# Reviewing a nanobody against a YhbY family RNA-binding protein

The residue that stands out at this site is a glutamate on a target helix, with small and greasy neighbours on one side and an arginine not far away. A binder here has to satisfy a negative charge and cover a hydrophobic patch at the same time. The target is a YhbY family RNA-binding protein from Methylomicrobium lacus, and the chain below may be only one domain of it.

Target sequence: MNSTDKKQLRAEAHSQKPVIMIGQAGLTPAVLAEIEIALDCHELLKVRIRAEREDRQRISQEIIASTGAELIQMIGQIAVLYRSNPEKRIKKEAPIKKSKPKPKPKPKPKPKKDFTNRW

The binder is a nanobody, and both chains are numbered sequentially as shown, not by an antibody scheme.

Starting design: DVQLVESGGGLVQAGGSLRVSCAASGRTSSIYDMGWFRQAPGKEREFVAAIQVLAGLTYYADSVKGRFTISRDSAKNTVYLQMNSLKPEDTAVYYCAAADQGGGRERLRPDFYDYWGQGTQVTVSS

A model of the two together, with the target as the first chain:
Amino acid sequence: MNSTDKKQLRAEAHSQKPVIMIGQAGLTPAVLAEIEIALDCHELLKVRIRAEREDRQRISQEIIASTGAELIQMIGQIAVLYRSNPEKRIKKEAPIKKSKPKPKPKPKPKPKKDFTNRW
Amino acid sequence: DVQLVESGGGLVQAGGSLRVSCAASGRTSSIYDMGWFRQAPGKEREFVAAIQVLAGLTYYADSVKGRFTISRDSAKNTVYLQMNSLKPEDTAVYYCAAADQGGGRERLRPDFYDYWGQGTQVTVSS
């Protein structure tokens, strides 16, 4: 996703309220299910992660890996997530916008030393 | 890395039931989505059902909703597809697939999945 798209998504997200909260239990199956459903419905989602900074970073990475969402920005305890839903784009446009794939980067937990450029 | 082995296919009469299984081995802790696809002769591989491993959310093609159920046994790293009220048009090779990343509606597409089993034949006679 390019920087212009991220700026637009940040502007859209600014007016939204957090819809999902993650508490002390972290990313539970129930919370993950809520996030999945919300991403399908809204594409752009705010999640409040009520944890310290290190735990917030770890939890946000787990969300990204589990859902394939992209982290648009992090404002304090608020993670702004985006995941495209092609069905919503099909319904919005008549003709269908051809998928110029934005293949999601594989958000695998890889060793930090695997920084070499990979295809 | 991840190996998938399907079993449980066979011949069944229309209206009958069959359960296919997919056992995963290897680096299974990195798998976030598992699914079933099927391919009839001369047709493209089509989505049947999927499960998001951690959340347990399930997804079905419209053609199988209400008849098929996907489930998971985490202790055995095994995913099941229970197929009830089978019709001749359900005849196909059924493939298990797994992805080491999460995805929303992309889990409905075959090219989202990184690992595939060899397939198991399901034949529904009239």

Every structure and outcome here is computed, not measured: a structure prediction model scored the interface of each mutant, and changes in binding are read from that score.

The glutamate is the target's E36. In the starting design, R107 in CDR3 formed a salt bridge with it, although R107 also lay near the target's R83, a like charge. R105, in the same loop, paired with the target's E87, and G102 made a backbone-to-backbone hydrogen bond with the target's A65. From CDR2, L54 and A55 covered the target's L32, A55 and L57 reached its A33, and L57 also lay against E36 and I37. The side chain of Q52 hydrogen-bonded to the backbone of the target's S66. Y32 in CDR1 rested on the target's A65 and S66.

## Mutant 1: Y32R/D114N

This mutant changed Y32 in CDR1 to arginine and D114, late in CDR3, to asparagine. It scored above the starting design and became the reference, so both substitutions were carried forward. Y32 had only rested on the target's A65 and S66. R32 kept those contacts and added a salt bridge with the target's E62. Residue 114 had no steady target contact before or after, and the pose shifted. The new charge pair is a plausible reason for the gain, but the two substitutions were made together, so the credit cannot be assigned.

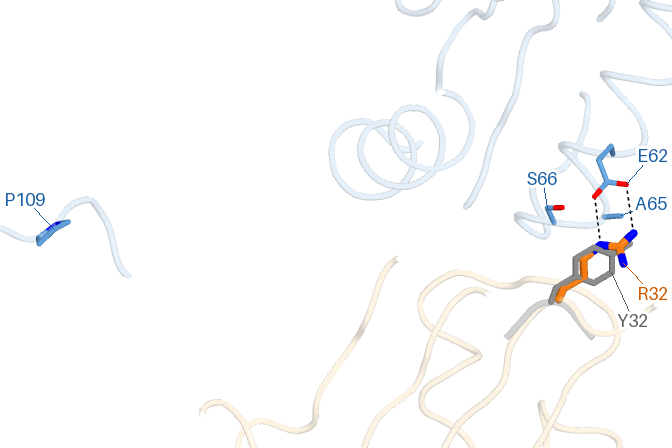
Close-up of Y32R near the target's E62, A65, S66 and P109, with the old side chain in gray, the new one in orange and the target's residues in blue. Dashes in these pictures mark polar contacts in a single prediction; some don't hold up in repeat predictions, and the text doesn't count them.

## Mutant 2: G104A

Here G104, in the middle of CDR3, became alanine. The mutant scored below the reference, which stayed as it was. G104 had made only marginal contact with the target's T67 and R83, whereas A104 sat against R83. The pose moved, and the wider interface changed with it: Q52 now hydrogen-bonded to the target's E36, while R107 lost its salt bridge with that same glutamate. Even one added methyl group may be more than this part of the loop can hold without rearranging.

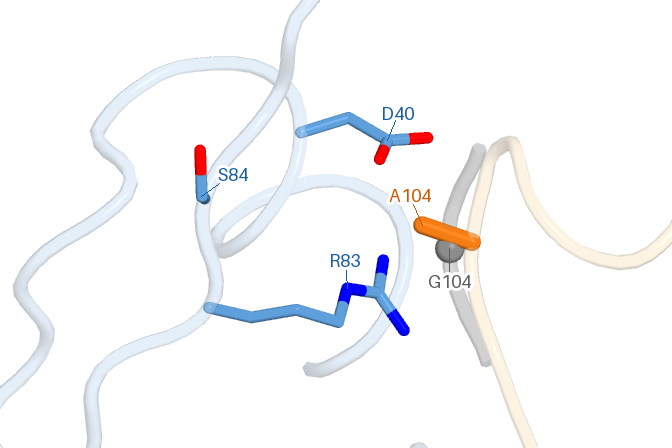
Close-up of G104A near the target's D40, R83 and S84.

## Mutant 3: L57F

L57, in CDR2, was replaced by phenylalanine. Computed binding went down by a wide margin, and the reference did not change. In the reference, L57 nestled against the target's A33 and E36. The model gave no reliable placement for F57, so its contacts cannot explain the drop. It may be that a broad aromatic ring fits poorly where the slimmer leucine had been.

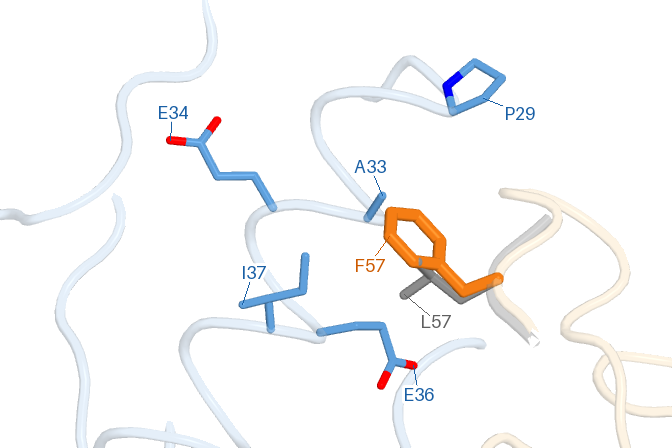
Close-up of L57F, the variant laid onto the earlier design's pose, near the target's P29, A33, E34, E36 and I37.

## Mutant 4: Q52Y/G104N

Two loops were altered at once, with Q52 in CDR2 going to tyrosine and G104 in CDR3 to asparagine. The mutant scored far below the reference, which was kept. Q52 had used its side chain to hydrogen-bond to the backbone of the target's S66, and G104 had only grazed T67 and R83. Neither new residue could be placed with confidence, so the contacts leave the result unexplained. Both substitutions added bulk, which may have mattered, but nothing here separates one from the other.

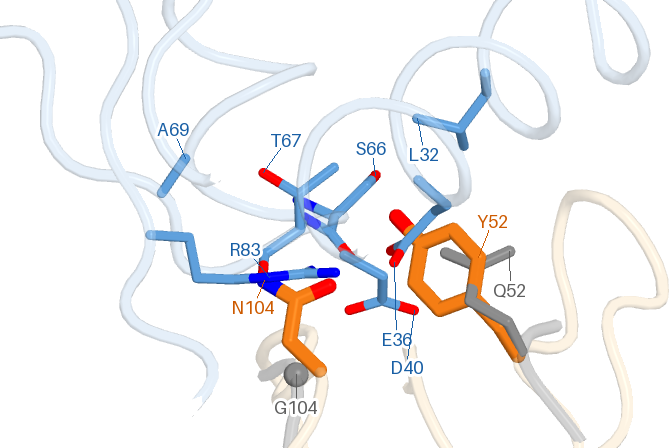
Close-up of Q52Y and G104N, the variant laid onto the earlier design's pose, near the target's L32, E36, D40, S66, T67, A69 and R83.

## Mutant 5: L57Y/R105K

The next pair put tyrosine at position 57 in CDR2 and lysine at position 105 in CDR3. Against the reference, computed binding fell sharply, and neither substitution was kept. Y57 stayed near the target's E36, reached I37 and hydrogen-bonded to D40, but it gave up the contact L57 had made with A33. K105 preserved the salt bridge with the target's E87 and lay along N85 and P86. Y59 also gained a hydrogen bond to D40, and the pose shifted. The added polar contacts evidently did not make up for whatever was lost. A large aromatic at 57 is a possible culprit, though the pairing leaves that unproven.

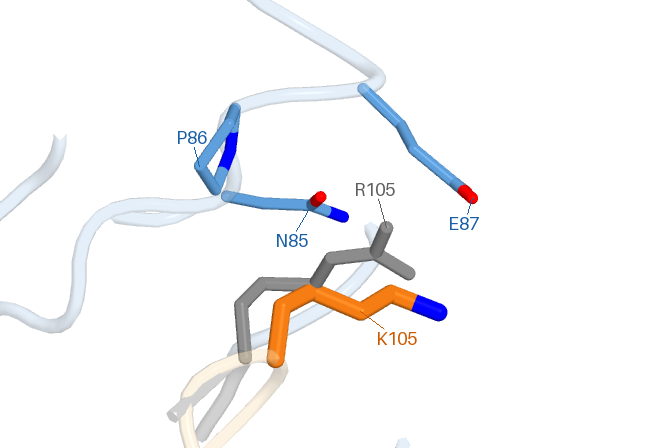
Close-up of R105K, the old binder laid onto the new pose, near the target's N85, P86 and E87.

## Mutant 6: G104Y

G104 was substituted again, this time by tyrosine. The mutant scored far below the reference, which remained in place. On contacts alone this looks surprising: where glycine had offered almost nothing, Y104 lay against the target's D40, R83, N85 and P86 and hydrogen-bonded to N85. Yet the pose shifted, Q52 turned to the target's E36, and R107 lost its salt bridge with that residue. A likely reading is that so large a side chain bought its own contacts by displacing the rest of the interface.

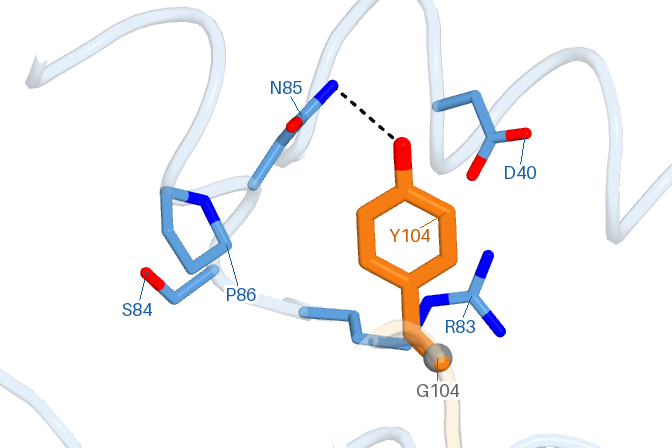
Close-up of G104Y, the old binder laid onto the new pose, near the target's D40, R83, S84, N85 and P86.

## Mutant 7: A55L

In CDR2, A55 was enlarged to leucine. Computed binding dropped heavily, and the reference stood. A55 had fitted against the target's L32 and A33, a hydrophobic patch where more grease might seem welcome. The model could not settle L55 into a dependable position, so there are no new contacts to weigh. Leucine keeps the hydrophobic character and differs mainly in size, which suggests that the space beside these two target residues is tight.

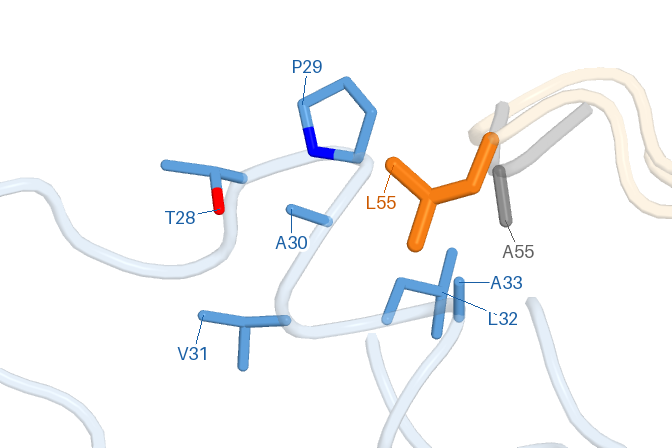
Close-up of A55L, the variant laid onto the earlier design's pose, near the target's T28, P29, A30, V31, L32 and A33.

## Mutant 8: G102I

G102, near the start of CDR3, became isoleucine. The mutant scored far below the reference, and the substitution was dropped. G102 worked through its backbone, which was hydrogen-bonded to the backbone of the target's A65. I102 had no trustworthy placement, so whether that bond survived is unknown. A bulky side chain may have kept the two backbones from coming close enough to pair.

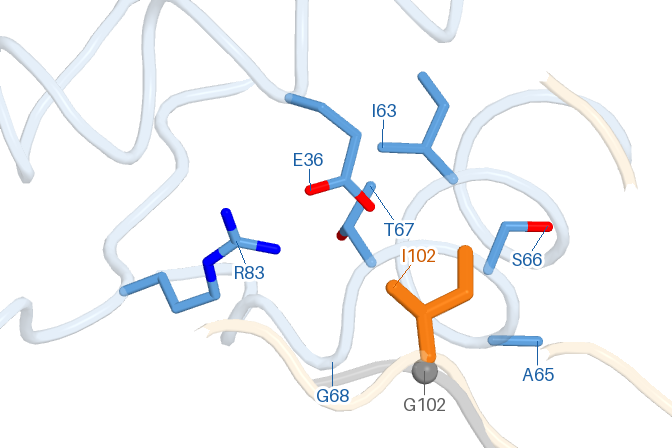
Close-up of G102I, the variant laid onto the earlier design's pose, near the target's E36, I63, A65, S66, T67, G68 and R83.

## Mutant 9: G103L

Leucine replaced the neighbouring glycine, G103. The mutant scored level with the reference, which was therefore retained. G103 had come only lightly near the target's T67, G68 and R83, and L103 did little more than brush T67. The larger change was at R105, which formed a salt bridge with the target's D40 but no longer lay against E87. Those two effects may have roughly cancelled out.

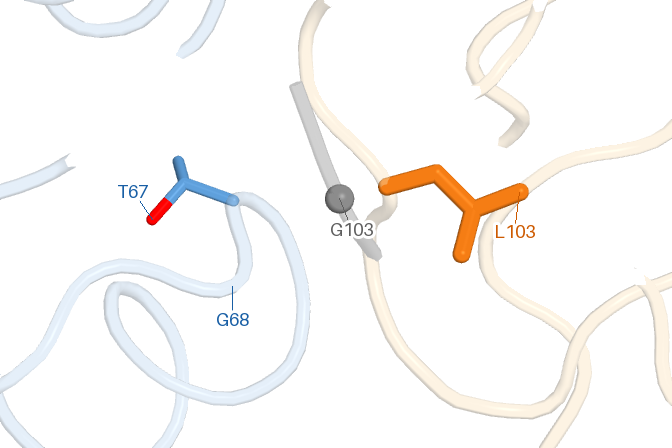
Close-up of G103L near the target's T67 and G68.

## Mutant 10: Q52N/R105P

This mutant shortened Q52 to asparagine and turned R105 into proline. It scored below the reference, so neither substitution was adopted. N52 still hydrogen-bonded through its side chain to the backbone of the target's S66. P105 leaned on the target's R83, N85 and P86, but the salt bridge that R105 had made with E87 was gone, and the pose shifted. Proline carries no charge to offer E87, which may account for part of the loss. The pair was never split, so N52 cannot be cleared.

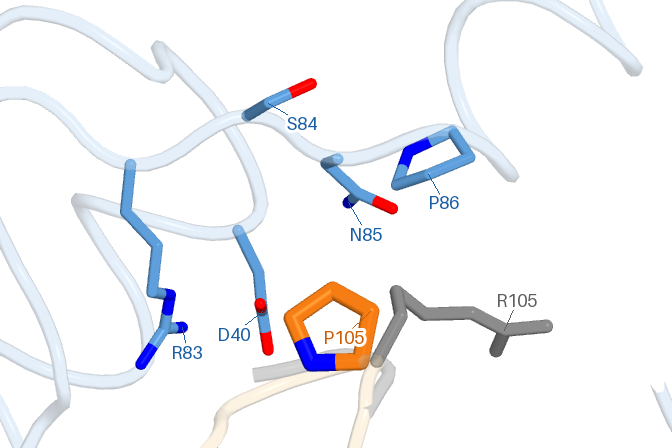
Close-up of R105P, the old binder laid onto the new pose, near the target's D40, R83, S84, N85 and P86.

## Mutant 11: G104Q

Glutamine was the next residue placed at G104. Computed binding again went far down, and the reference held. Q104 found no lasting partner on the target, losing even the faint contacts glycine had made with T67 and R83. The pose shifted, and Q52 moved to hydrogen-bond with the target's E36. As with the other side chains tried here, added size seems the simplest explanation.

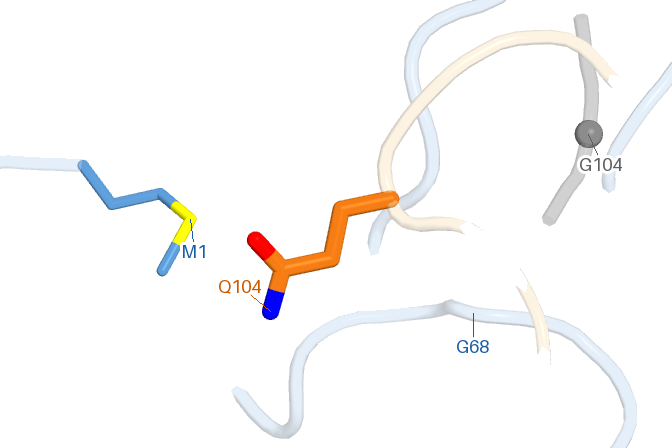
Close-up of G104Q, the old binder laid onto the new pose, near the target's M1 and G68.

## Mutant 12: L54Y

L54, in CDR2, was changed to tyrosine. The mutant scored above the reference and replaced it, so Y54 joined R32 and N114 in the design carried forward. L54 had touched only the target's L32. Y54 kept that contact, spread over L27, T28 and P29, and hydrogen-bonded through its side chain to the backbone of L27. The pose shifted as well. Because this was a single substitution, the gain belongs to it. The likely reason is that tyrosine combines a broad aromatic face with a polar hydroxyl.

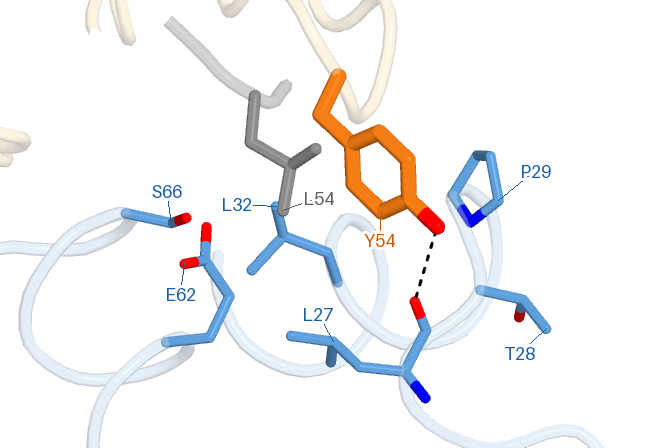
Close-up of L54Y near the target's L27, T28, P29, L32, E62 and S66.

## Mutant 13: Y54V

The same position was then changed from tyrosine to valine. The mutant scored below the new reference, and Y54 was kept. V54 still covered the target's P29 and L32, but lost L27 and T28 along with the hydrogen bond to the backbone of L27. R32 gained a hydrogen bond to the target's S66, which did not restore the score. Valine is smaller and has no polar group, which may be why it fell short.

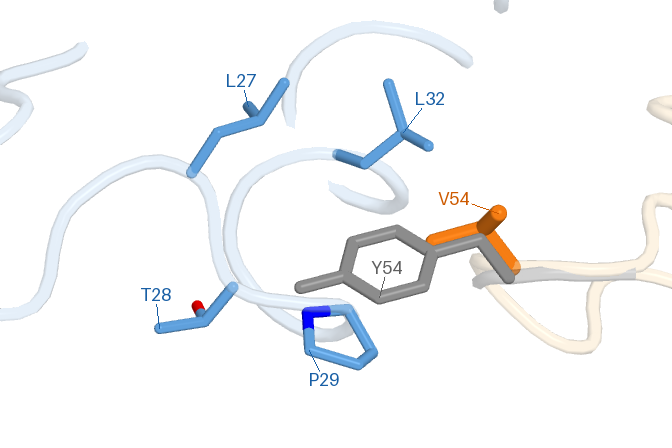
Close-up of Y54V near the target's L27, T28, P29 and L32.

## Mutant 14: R32I/G102A

R32 in CDR1 was replaced by isoleucine and G102 in CDR3 by alanine. Computed binding fell a long way below the reference, which was left unchanged. R32 had held the salt bridge with the target's E62 while lying on A65 and S66, and G102 had kept its backbone pairing with A65. Neither replacement had a reliable placement. Isoleucine cannot pair with a glutamate, which may have contributed, but the share due to each substitution is unknown.

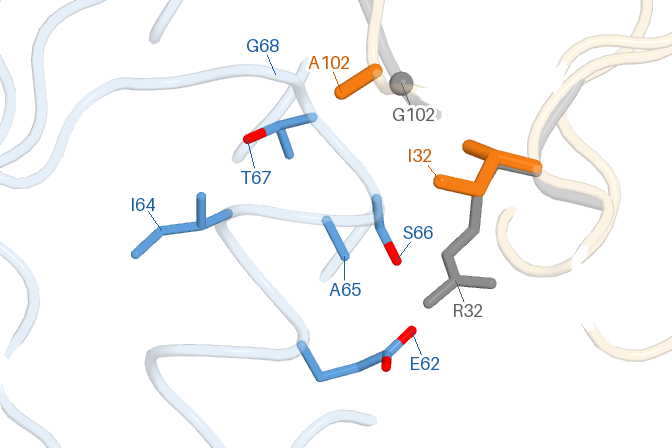
Close-up of R32I and G102A, the variant laid onto the earlier design's pose, near the target's E62, I64, A65, S66, T67 and G68.

## Mutant 15: L57P

Proline was tried at L57. The mutant scored far below the reference, and L57 stayed. The leucine had been lodged against the target's A33 and E36, while P57 could not be positioned with any certainty, so the contacts are silent on the cause. Proline is compact and rigid, and probably cannot fill the space as leucine does.

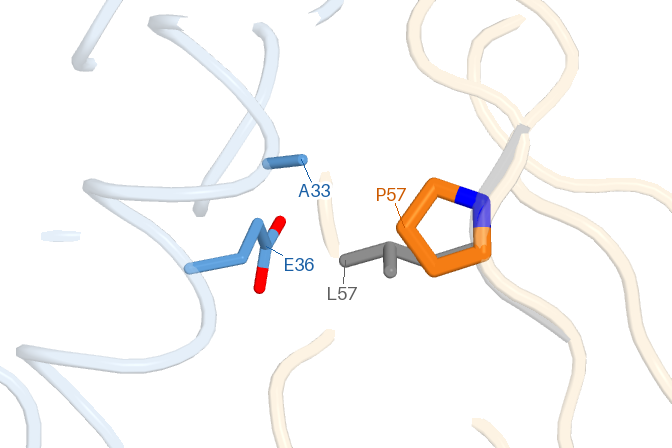
Close-up of L57P, the variant laid onto the earlier design's pose, near the target's A33 and E36.

## Mutant 16: Q101L

At the start of the CDR3 glycine run, Q101 became leucine. Computed binding went down, and the reference was not replaced. Q101 had scarcely met the target's A65, whereas L101 settled against it. The pose shifted: G102 gained a backbone-to-backbone hydrogen bond with the target's G68, but G103 lost the one it had made with T67. The extra hydrophobic contact apparently did not repay the disturbance to the loop.

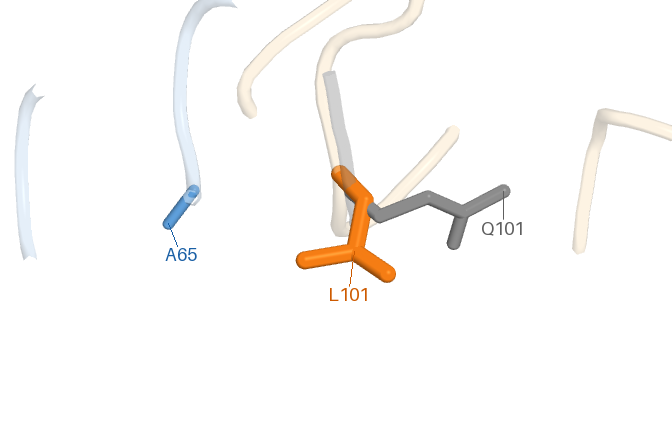
Close-up of Q101L near the target's A65.

## Mutant 17: G103N

G103 was changed to asparagine. The mutant scored below the reference, and the glycine was retained. In this reference, G103 made a backbone-to-backbone hydrogen bond with the target's T67. N103 lost it, keeping only slight contact with T67, and the pose shifted. That loss is a reasonable explanation. It also fits the level score of G103L, which was tried on an earlier reference where this bond was absent.

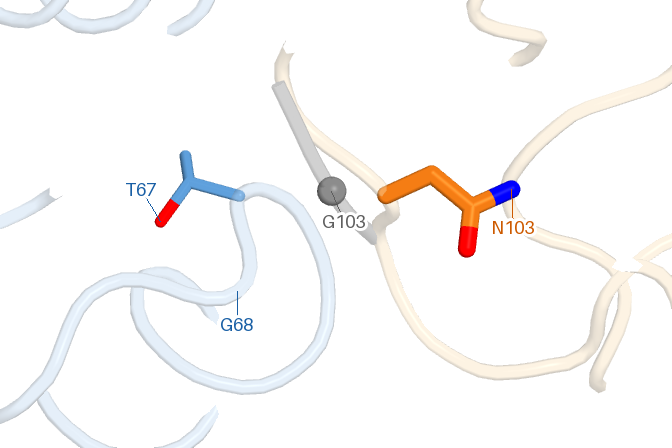
Close-up of G103N near the target's T67 and G68.

## The best design

The best design was the reference set by L54Y, which carries Y32R, D114N and L54Y. It scored far above the starting design, with moderate confidence in its predicted interface.

Final sequence: DVQLVESGGGLVQAGGSLRVSCAASGRTSSIRDMGWFRQAPGKEREFVAAIQVYAGLTYYADSVKGRFTISRDSAKNTVYLQMNSLKPEDTAVYYCAAADQGGGRERLRPDFYNYWGQGTQVTVSS

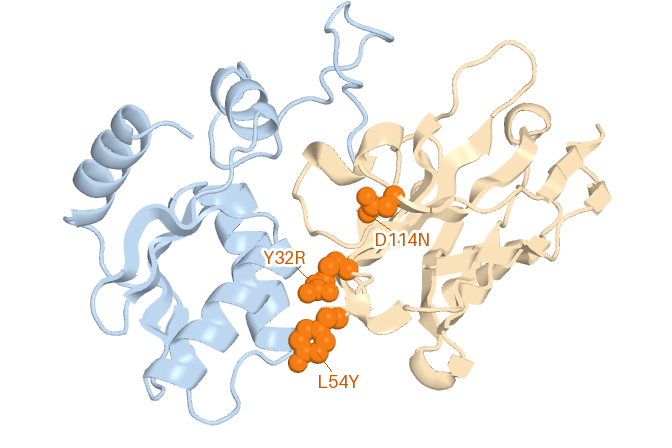
The whole final complex, with the target in pale blue, the binder in pale orange and the side chains that differ from the start as orange spheres.

## What this target wants from a binder

The predictions favor a binder that lays CDR2 over the target's hydrophobic patch and brings positive charge to its glutamates. Position 54 is the clearest case. Tyrosine, which is both aromatic and polar, scored above leucine and valine, reaching the target's L27 to P29 as well as L32. Beside it, position 55 favors a small residue, since leucine scored far lower. Position 57 favors leucine: phenylalanine and proline each fell far below it, as did tyrosine, though only alongside R105K.

Arginine is favored at position 32, opposite the target's E62, but it was only ever changed together with another residue, so its own contribution is uncertain. R105 facing E87 and R107 facing E36 make sense as charge pairs. R107 was never substituted, and R105 only in pairs, so both are sensible to keep but not proven essential. The role of Q52 is open for the same reason.

In CDR3, the predictions favor leaving the glycines alone. At 104, alanine scored lower, and tyrosine and glutamine much lower. At 102, isoleucine was strongly disfavored. Position 103 is less strict, as leucine held level on an earlier reference, but asparagine cost the backbone bond to T67. The main thing to avoid is adding bulk in this loop to gain a contact. Y104 and L101 both touched more of the target, and both scored below the reference.